The starting design is a 120-residue nanobody set against a bacterial DUF2344 domain-containing protein, which it meets with all three CDR loops. Every structure and outcome here reflects how a prediction model sees the interface, and none comes from an experiment.

Target: MGQVKYTYRFDFAKGGPSIYISHLDLLRLLGRAARRAELPVVLTEGFHPRMKIKLFRAVKLGVEADCETGEIVLKERRNENDIRKSWQKELPAGIVIQRLTFIP

Starting design: QVKLQQSGGGLVQPGGSLRLSCAASESILAFNTAGWYRQAPGNQRELVATIDIFDRTKYADSVKGRFTISRDNAKNTVYLQMNNLEPGDTAVYYCNLARYSGGKLIEQYWGQGTQVTVSS

A model of the two together, with the target as the first chain:
């Protein structure tokens, strides 16, 4: 468990083949993809730790979203384009990580 | 800030083919719309083709069945394959990358233009 946290804002889109993914399932899918990409995501404290990934708005089932924002928190600094590429490789068609920005 | 470098134009005989390329200096995934436009002398710039972030395409009626827009996200490049070219396709072709939110244009960038000439 690291004390240092590296917050990245990411822009994303959901649609096409993935239009019928619910908000909760999208969060689960993003987390599983981050794990498969070997991203060192910070876990929340407490009895039931969760990956620190959040979406700024609910992205509803059946609704296309092509300009949304979230945050992911890592234990280590990583190059933004490397994060995007490795994360994208583990995501299904229609879930697009458009860019990441490190938040100092 | 984002630079779009075009290539692939030139002179071709009617019935010929060309492929236009538009290479971006940054990731094209940040833009939810990519497109090709063209302008012949004395005319307004007109839409030729668009592709969105979900790979849905639209074409002007005059090019349907002959032109194909595509993109390669790994190379940050947008393409226009132009087949069965006609003299009426003669124009300067411009690529465009745009980001829309709620139907409003947030940012866009244009390539420098590529001349396509179809000789009779």
């Amino acid at each position: 468990m690291g004390q240092v946290k590296y917050t990245y804002r990411f822009d994303f889109a959901k649609g096409g083949p993935s239009i019928y993914i619910s908000h909760l399932d999208l969060l689960r899918l993003l987390g599983r993809a981050a794990r498969r990409a070997e991203l060192p995501v910070v876990l929340t404290e407490g009895f039931h730790p969760r990956m620190k990934i959040k979406l700024f708005r609910a992205v509803k089932l059946g609704v296309e979203a092509d300009c949304e924002t979230g945050e992911i928190v890592l234990k280590e600094r990583r190059n933004e384009n490397d994060i995007r590429k490795s994360w994208q490789k583990e995501l299904p068609a229609g879930i697009v990580i458009q860019r990441l920005t490190f938040i100092p | 800030q984002v630079k779009l470098q075009q290539s692939g134009g030139g002179l071709v005989q009617p019935g010929g083919s060309l492929r236009l390329s538009c290479a971006a200096s940054e990731s094209i995934l940040a833009f939810n719309t990519a497109g090709w436009y063209r302008q012949a002398p004395g005319n307004q710039r007109e839409l030729v083709a668009t592709i969105d972030i979900f790979d849905r395409t639209k074409y002007a009626d005059s090019v349907k069945g002959r032109f194909t827009i595509s993109r390669d996200n790994a190379k940050n490049t947008v393409y226009l394959q132009m087949n069965n070219l006609e003299p009426g396709d003669t124009a300067v072709y411009y690529c465009n990358l745009a980001r829309y939110s709620g139907g409003k244009l947030i940012e866009q960038y244009w390539g420098q233009g590529t001349q396509v000439t179809v000789s009779s």

Numbering runs sequentially along each chain, not by an antibody scheme. In CDR1, binder L29, A30 and N32 rest on target V96, R99 and D66, respectively. In CDR2, I53 also meets target V96, F54 lies across target A13, K14, G15, E64 and G94, and R56 forms a salt bridge with target E64. In CDR3, binder R99 and S101 touch target C67, and E107 pairs with target R99. Binder R99 also hydrogen bonds to target Q98 and sits near the like charge of target R99.

Q: The first trial changes Y to S at position 100, in CDR3. What happens?

A: Computed binding rises sharply, and this becomes the current lead. Both side chains only graze target D66 and C67, so the gains lie elsewhere. Binder G102 now makes a backbone hydrogen bond to target D66, E26 pairs with target R99, and F54 reaches target G16, although binder R99 loses its bond to target Q98. Removing a bulky ring may let the loop settle against the target.

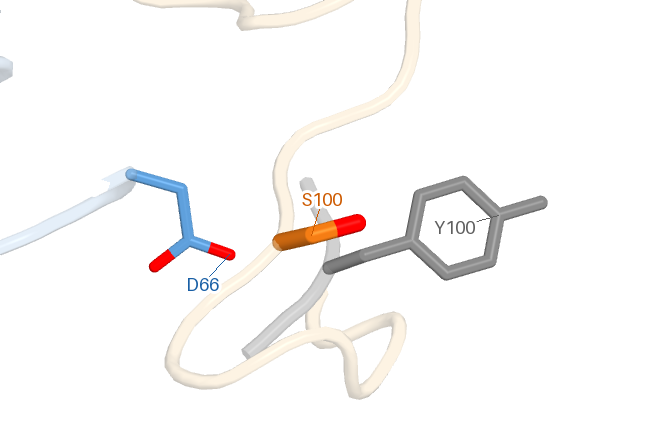
Y to S at position 100 beside target D66, with the old side chain gray, the new one orange and target residues blue. Only one of the repeated predictions is pictured each time, with dashes for its possible hydrogen bonds; the text counts only contacts that most of the models share.

Q: What about L to I at position 29, in CDR1?

A: This is a much poorer predicted binder. I29 keeps target V96 and adds Q98, but binder E26 loses its salt bridge, N32 its hydrogen bond to the backbone of target D66, and F54 its contact with target G16. Branching close to the backbone may shift CDR1.

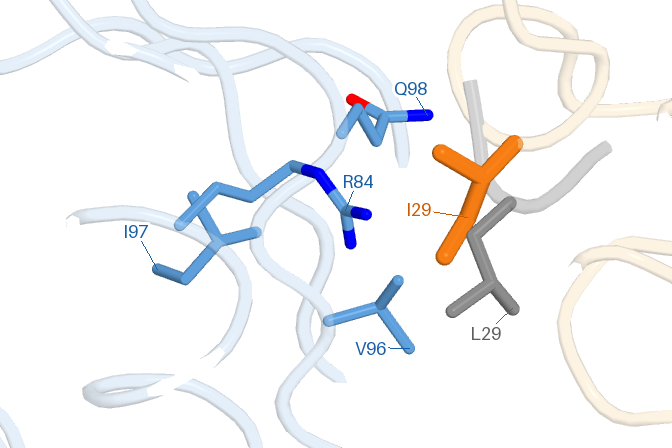
L to I at position 29, with target R84, V96, I97 and Q98.

Q: How does the design fare with I to L at position 53, S to G at position 100 and S to Q at position 101?

A: Predicted binding goes down. In CDR2, I53 touches target V96 and Q98, whereas L53 keeps only Q98. The two CDR3 positions retain their contacts, yet binder N32, G102 and G103 all lose hydrogen bonds to target D66. That loss may matter, but it cannot be assigned to one edit.

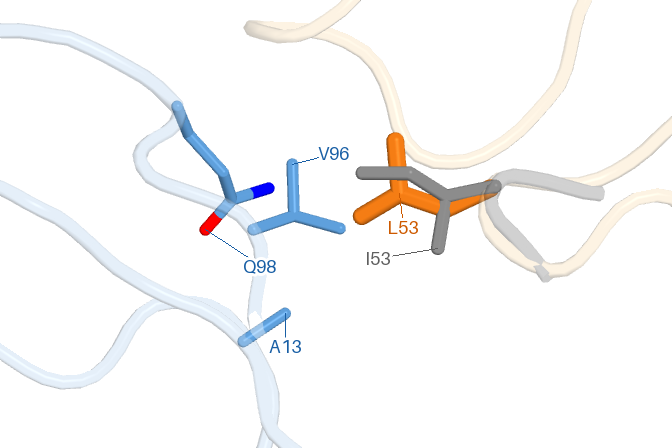
I to L at position 53, with target A13, V96 and Q98.

Q: What follows from S to A at position 27, in CDR1?

A: Computed binding is essentially unchanged, and the current lead stays. The serine only brushes target R84, and alanine makes no lasting contact, while binder F54 trades target G16 for V96. The hydroxyl seems to contribute little here.

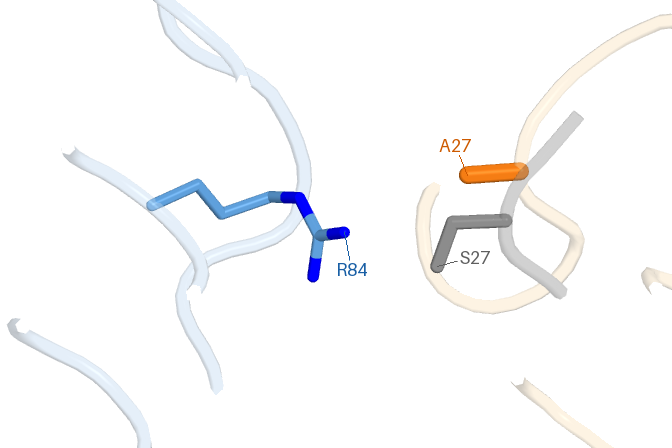
S to A at position 27, near target R84.

Q: What comes of R to F at position 56, R to K at position 99 and S to A at position 101?

A: Predicted binding falls steeply, and the model cannot place the nanobody with confidence. In the current lead, binder R56 and R99 form salt bridges with target E64 and D11, and S101 rests on target C67. Phenylalanine cannot form a salt bridge, and lysine offers fewer hydrogen bonds than arginine, but these effects are not separated.

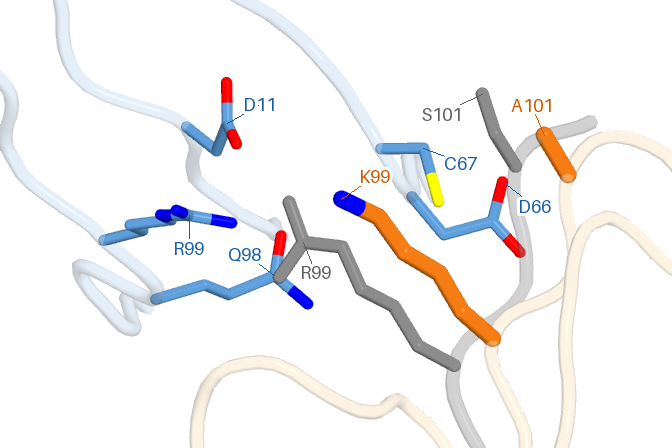
R to K at position 99 and S to A at position 101, with target D11, D66, C67, Q98 and R99.

Q: And S to T at position 27?

A: The result is a poorer predicted binder. Threonine sits more fully against target R84, and binder A30 gains a backbone hydrogen bond with target Q98. However, binder G102 and G103 let go of target D66, suggesting that a closer CDR1 fit comes at the expense of CDR3.

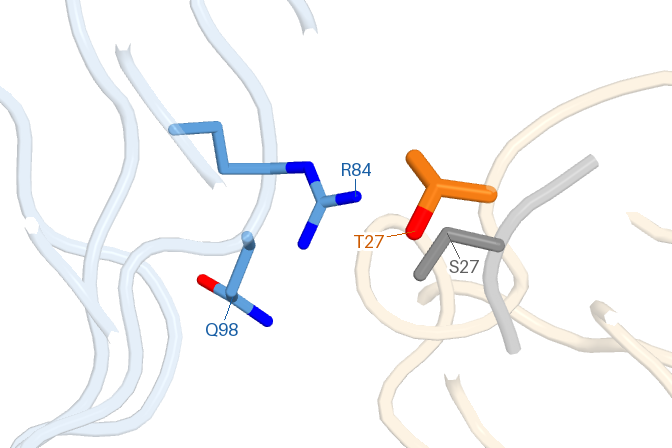
S to T at position 27, with target R84 and Q98.

Q: What is the effect of S to N at position 27, L to F at position 29 and F to T at position 54?

A: Computed binding drops a long way, and no reliable arrangement emerges. The edits replace a light touch on target R84, the leucine on target V96, and the ring spread over target A13 to G16, E64 and G94. Threonine is probably too small to cover that patch, though the other edits may contribute.

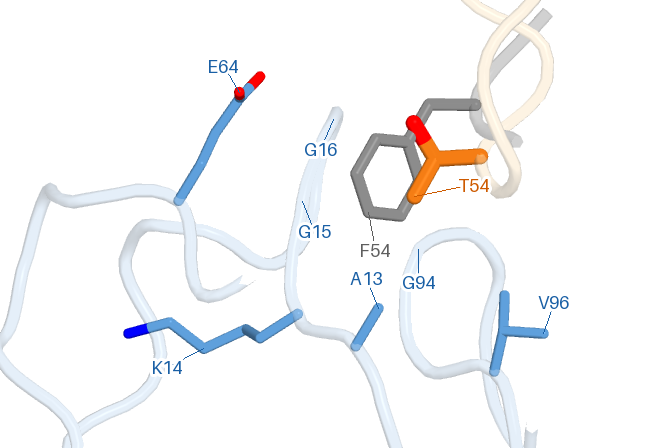
F to T at position 54, with target A13 to G16, E64, G94 and V96.

Q: How does G to E at position 102, in CDR3, turn out?

A: Computed binding declines. The glutamate finds a salt bridge with target R57, but the backbone bond to target D66 is gone, as are the binder's E26 salt bridge, N32 hydrogen bond and F54 contact with target G16. Glycine may permit a turn that presents the backbone to that aspartate.

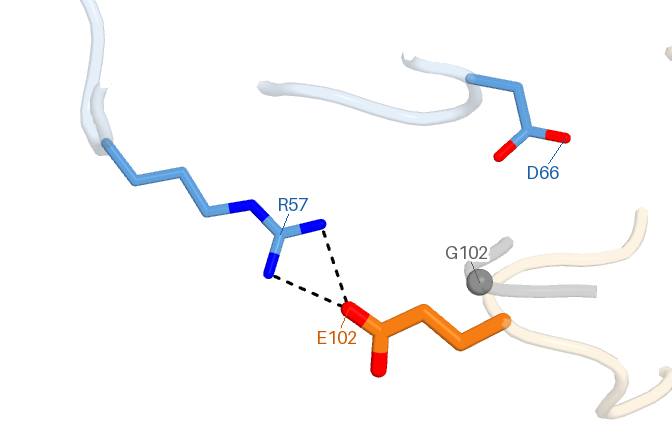
G to E at position 102, with target R57 and D66.

Q: What happens with R to K at position 56, S to V at position 101 and G to K at position 103?

A: The design is a far poorer predicted binder. K56 still pairs with target E64 and V101 still meets target C67, but K103 lacks the glycine's backbone bond to target D66. Binder D52 comes close to the like charge of target E64, and the E26 salt bridge, N32 bond and F54 contact with target G16 disappear. No single edit can be blamed.

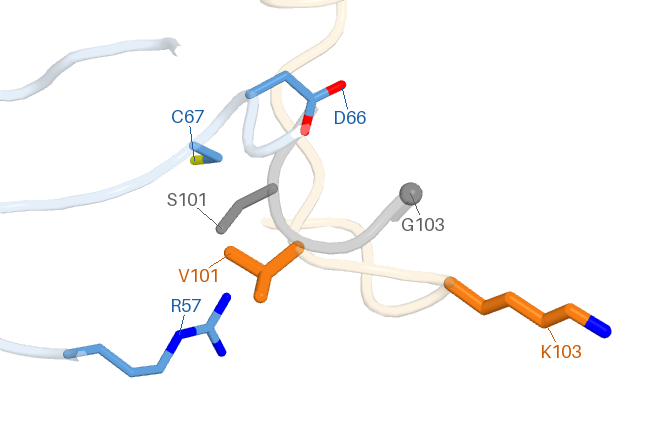
S to V at position 101 and G to K at position 103, with target R57, D66 and C67.

Q: What about L to D at position 29?

A: Computed binding goes up, and the edit joins the current lead. Aspartate rests on target V96 as leucine does, so this spot apparently does not need a hydrophobic side chain. The new contact is a hydrogen bond from binder S100 to target D66, perhaps through a small shift in how the nanobody sits.

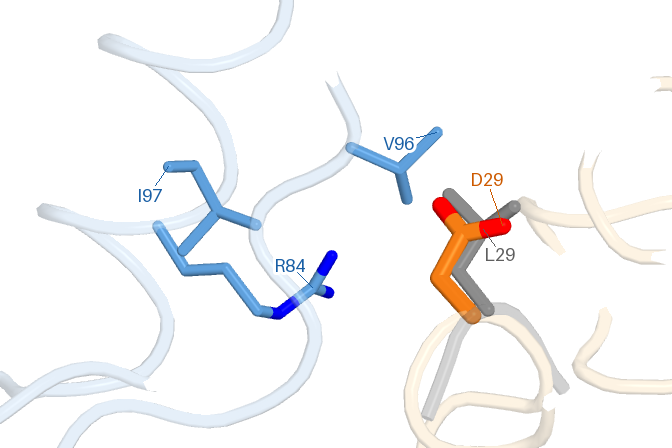
L to D at position 29, with target R84, V96 and I97.

Q: What does A to H at position 98, in CDR3, do?

A: Predicted binding suffers badly. Neither residue holds a contact with the target, yet binder S100 loses its bond to target D66. A larger side chain at the base of the loop may disturb its shape.

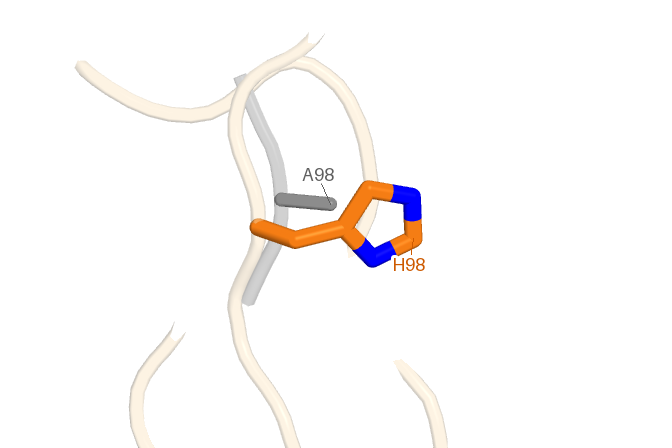
A to H at position 98, with no target residue near enough to draw.

Q: How do I to L at position 28, A to M at position 34 and S to T at position 100 fare together?

A: They give a better predicted binder, and all three enter the current lead. The two CDR1 positions make no stable target contact before or after. T100 preserves the hydrogen bond to target D66, and binder I53 loses a contact with target A13. The contacts do not explain the gain or single out an edit.

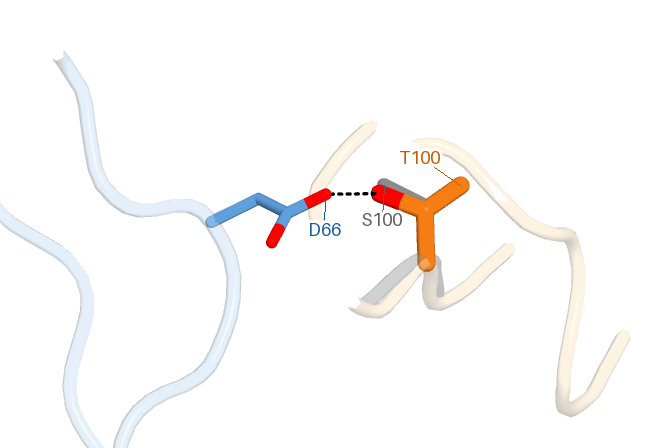
S to T at position 100, beside target D66.

Q: What follows from D to S at position 29?

A: Computed binding holds about level, so the current lead keeps D29. In place of resting on target V96, serine hydrogen bonds to target R84 and the backbone of I97 and Q98. Binder S27 also bonds to target R84, while F54 swaps target E64 for V96. The new bonds may merely offset the water these polar groups give up.

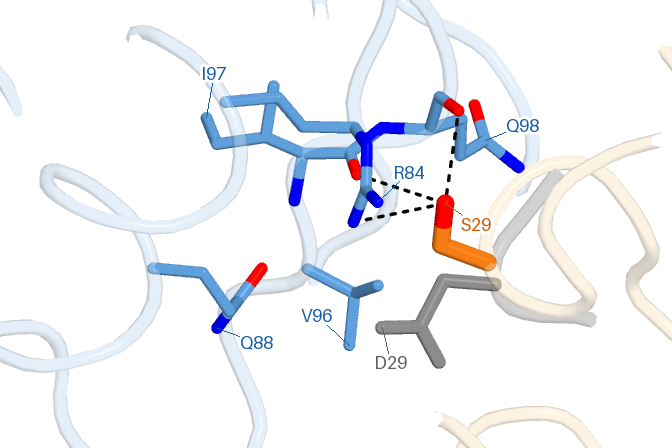
D to S at position 29, with target R84, Q88, V96, I97 and Q98.

Q: What comes of A to P at position 30, F to Y at position 31 and S to F at position 101?

A: Computed binding goes down heavily. Position 30 moves from target R99 to Q98, position 31 still skims target R99, and F101 spreads from target C67 onto D11 and T69. Meanwhile binder E26 loses its salt bridge, and N32 and T100 lose their bonds to target D66. Either the rigid proline or the added bulk could displace the loops.

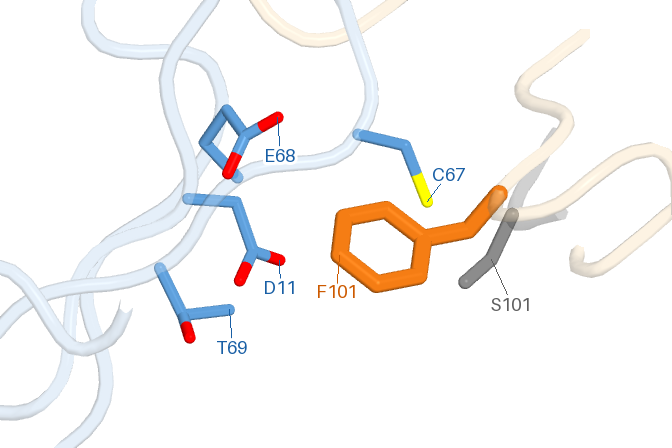
S to F at position 101, with the old binder laid onto the new pose and target D11, C67, E68 and T69 drawn.

Q: What about F to L at position 54, in CDR2?

A: This is a much poorer predicted binder, and its placement becomes uncertain. Phenylalanine covers target A13, K14, G15, E64 and G94. Glycines leave the backbone exposed, which probably suits a flat ring better than a branched side chain.

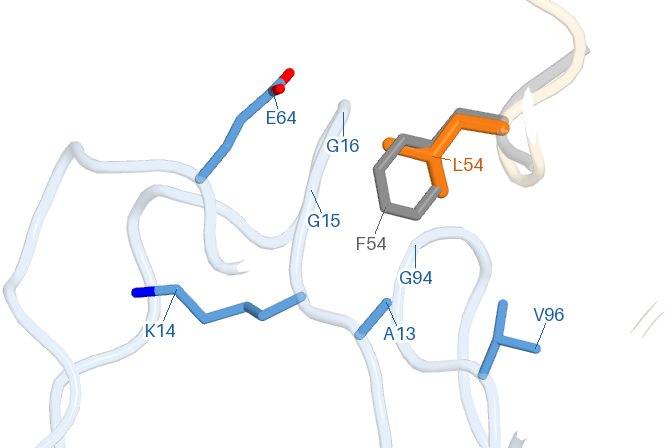
F to L at position 54, with target A13 to G16, E64, G94 and V96.

Q: What is the effect of R to G at position 99, in CDR3?

A: Predicted binding plunges, and the model settles on no dependable complex. The binder's arginine pairs with target D11 and lies against target R99 despite their like charges. Glycine removes both contacts and may also loosen the loop.

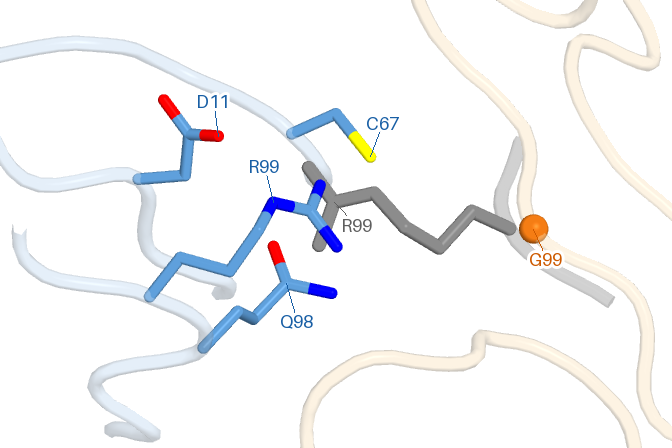
R to G at position 99, with target D11, C67, Q98 and R99.

Q: How does S to D at position 101 turn out?

A: Computed binding is far lower. Aspartate keeps target C67 and gains a salt bridge with target R57, while binder R99 bonds to target Q98. But the new negative charge lies near target D66, which loses its bond from binder G103. Repulsion plausibly outweighs the gains.

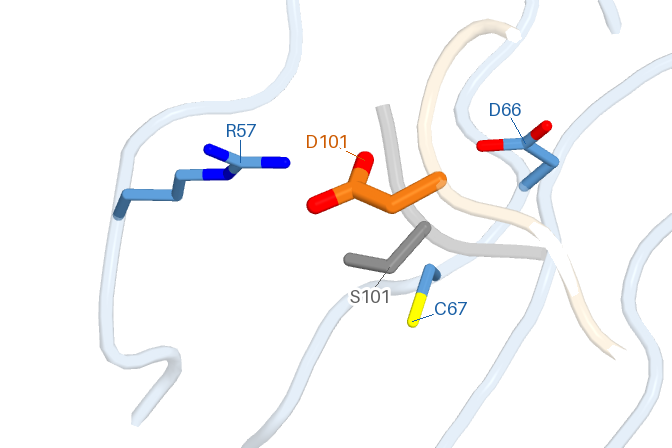
S to D at position 101, with target R57, D66 and C67.

Q: And F to V at position 54?

A: Predicted binding again falls sharply, with no trustworthy placement. Valine is shorter than leucine and likewise lacks a flat face to lay over target A13 to G15, E64 and G94. Hydrophobicity alone does not appear to be enough.

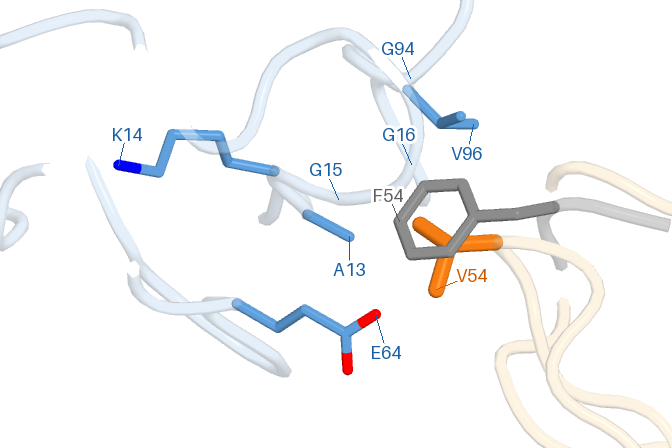
F to V at position 54, with target A13 to G16, E64, G94 and V96.

The best design overall carries I to L at position 28, L to D at position 29, A to M at position 34 and Y to T at position 100. It is a far better predicted binder than the start, and its interface is modelled with confidence.

Final design: QVKLQQSGGGLVQPGGSLRLSCAASESLDAFNTMGWYRQAPGNQRELVATIDIFDRTKYADSVKGRFTISRDNAKNTVYLQMNNLEPGDTAVYYCNLARTSGGKLIEQYWGQGTQVTVSS

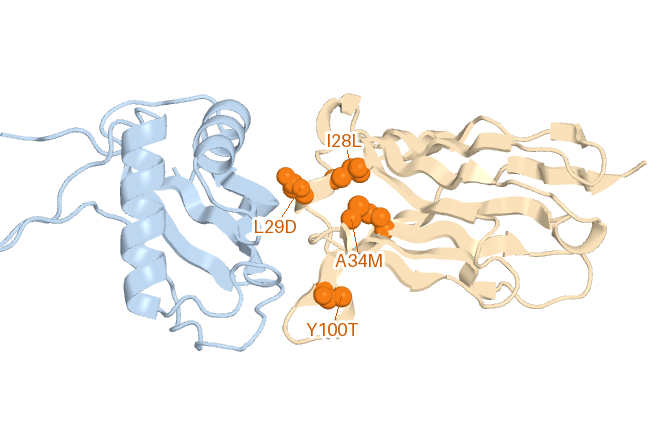
The final complex, with the target pale blue, the binder pale orange and side chains that differ from the start as orange spheres.

For this target, the predictions favor an aromatic ring at binder position 54, over the glycine-rich patch, and an arginine at binder position 99, paired with target D11. They also favor hydrogen bonds around target D66, supplied by binder N32, a small hydroxyl side chain at 100 and the backbones of G102 and G103. Salt bridges from binder R56 to target E64, and from binder E26 and E107 to target R99, complete the modelled interface, though none is tested alone. Near target V96, binder position 29 does best with a small polar residue, aspartate or serine.

The predictions argue against leucine or valine at binder position 54, branching near the backbone at 27 or 29, bulk at 98 or 100, glycine at 99 and acidic side chains at 101 or 102. New contacts that cost hydrogen bonds to target D66 consistently come with poorer computed binding.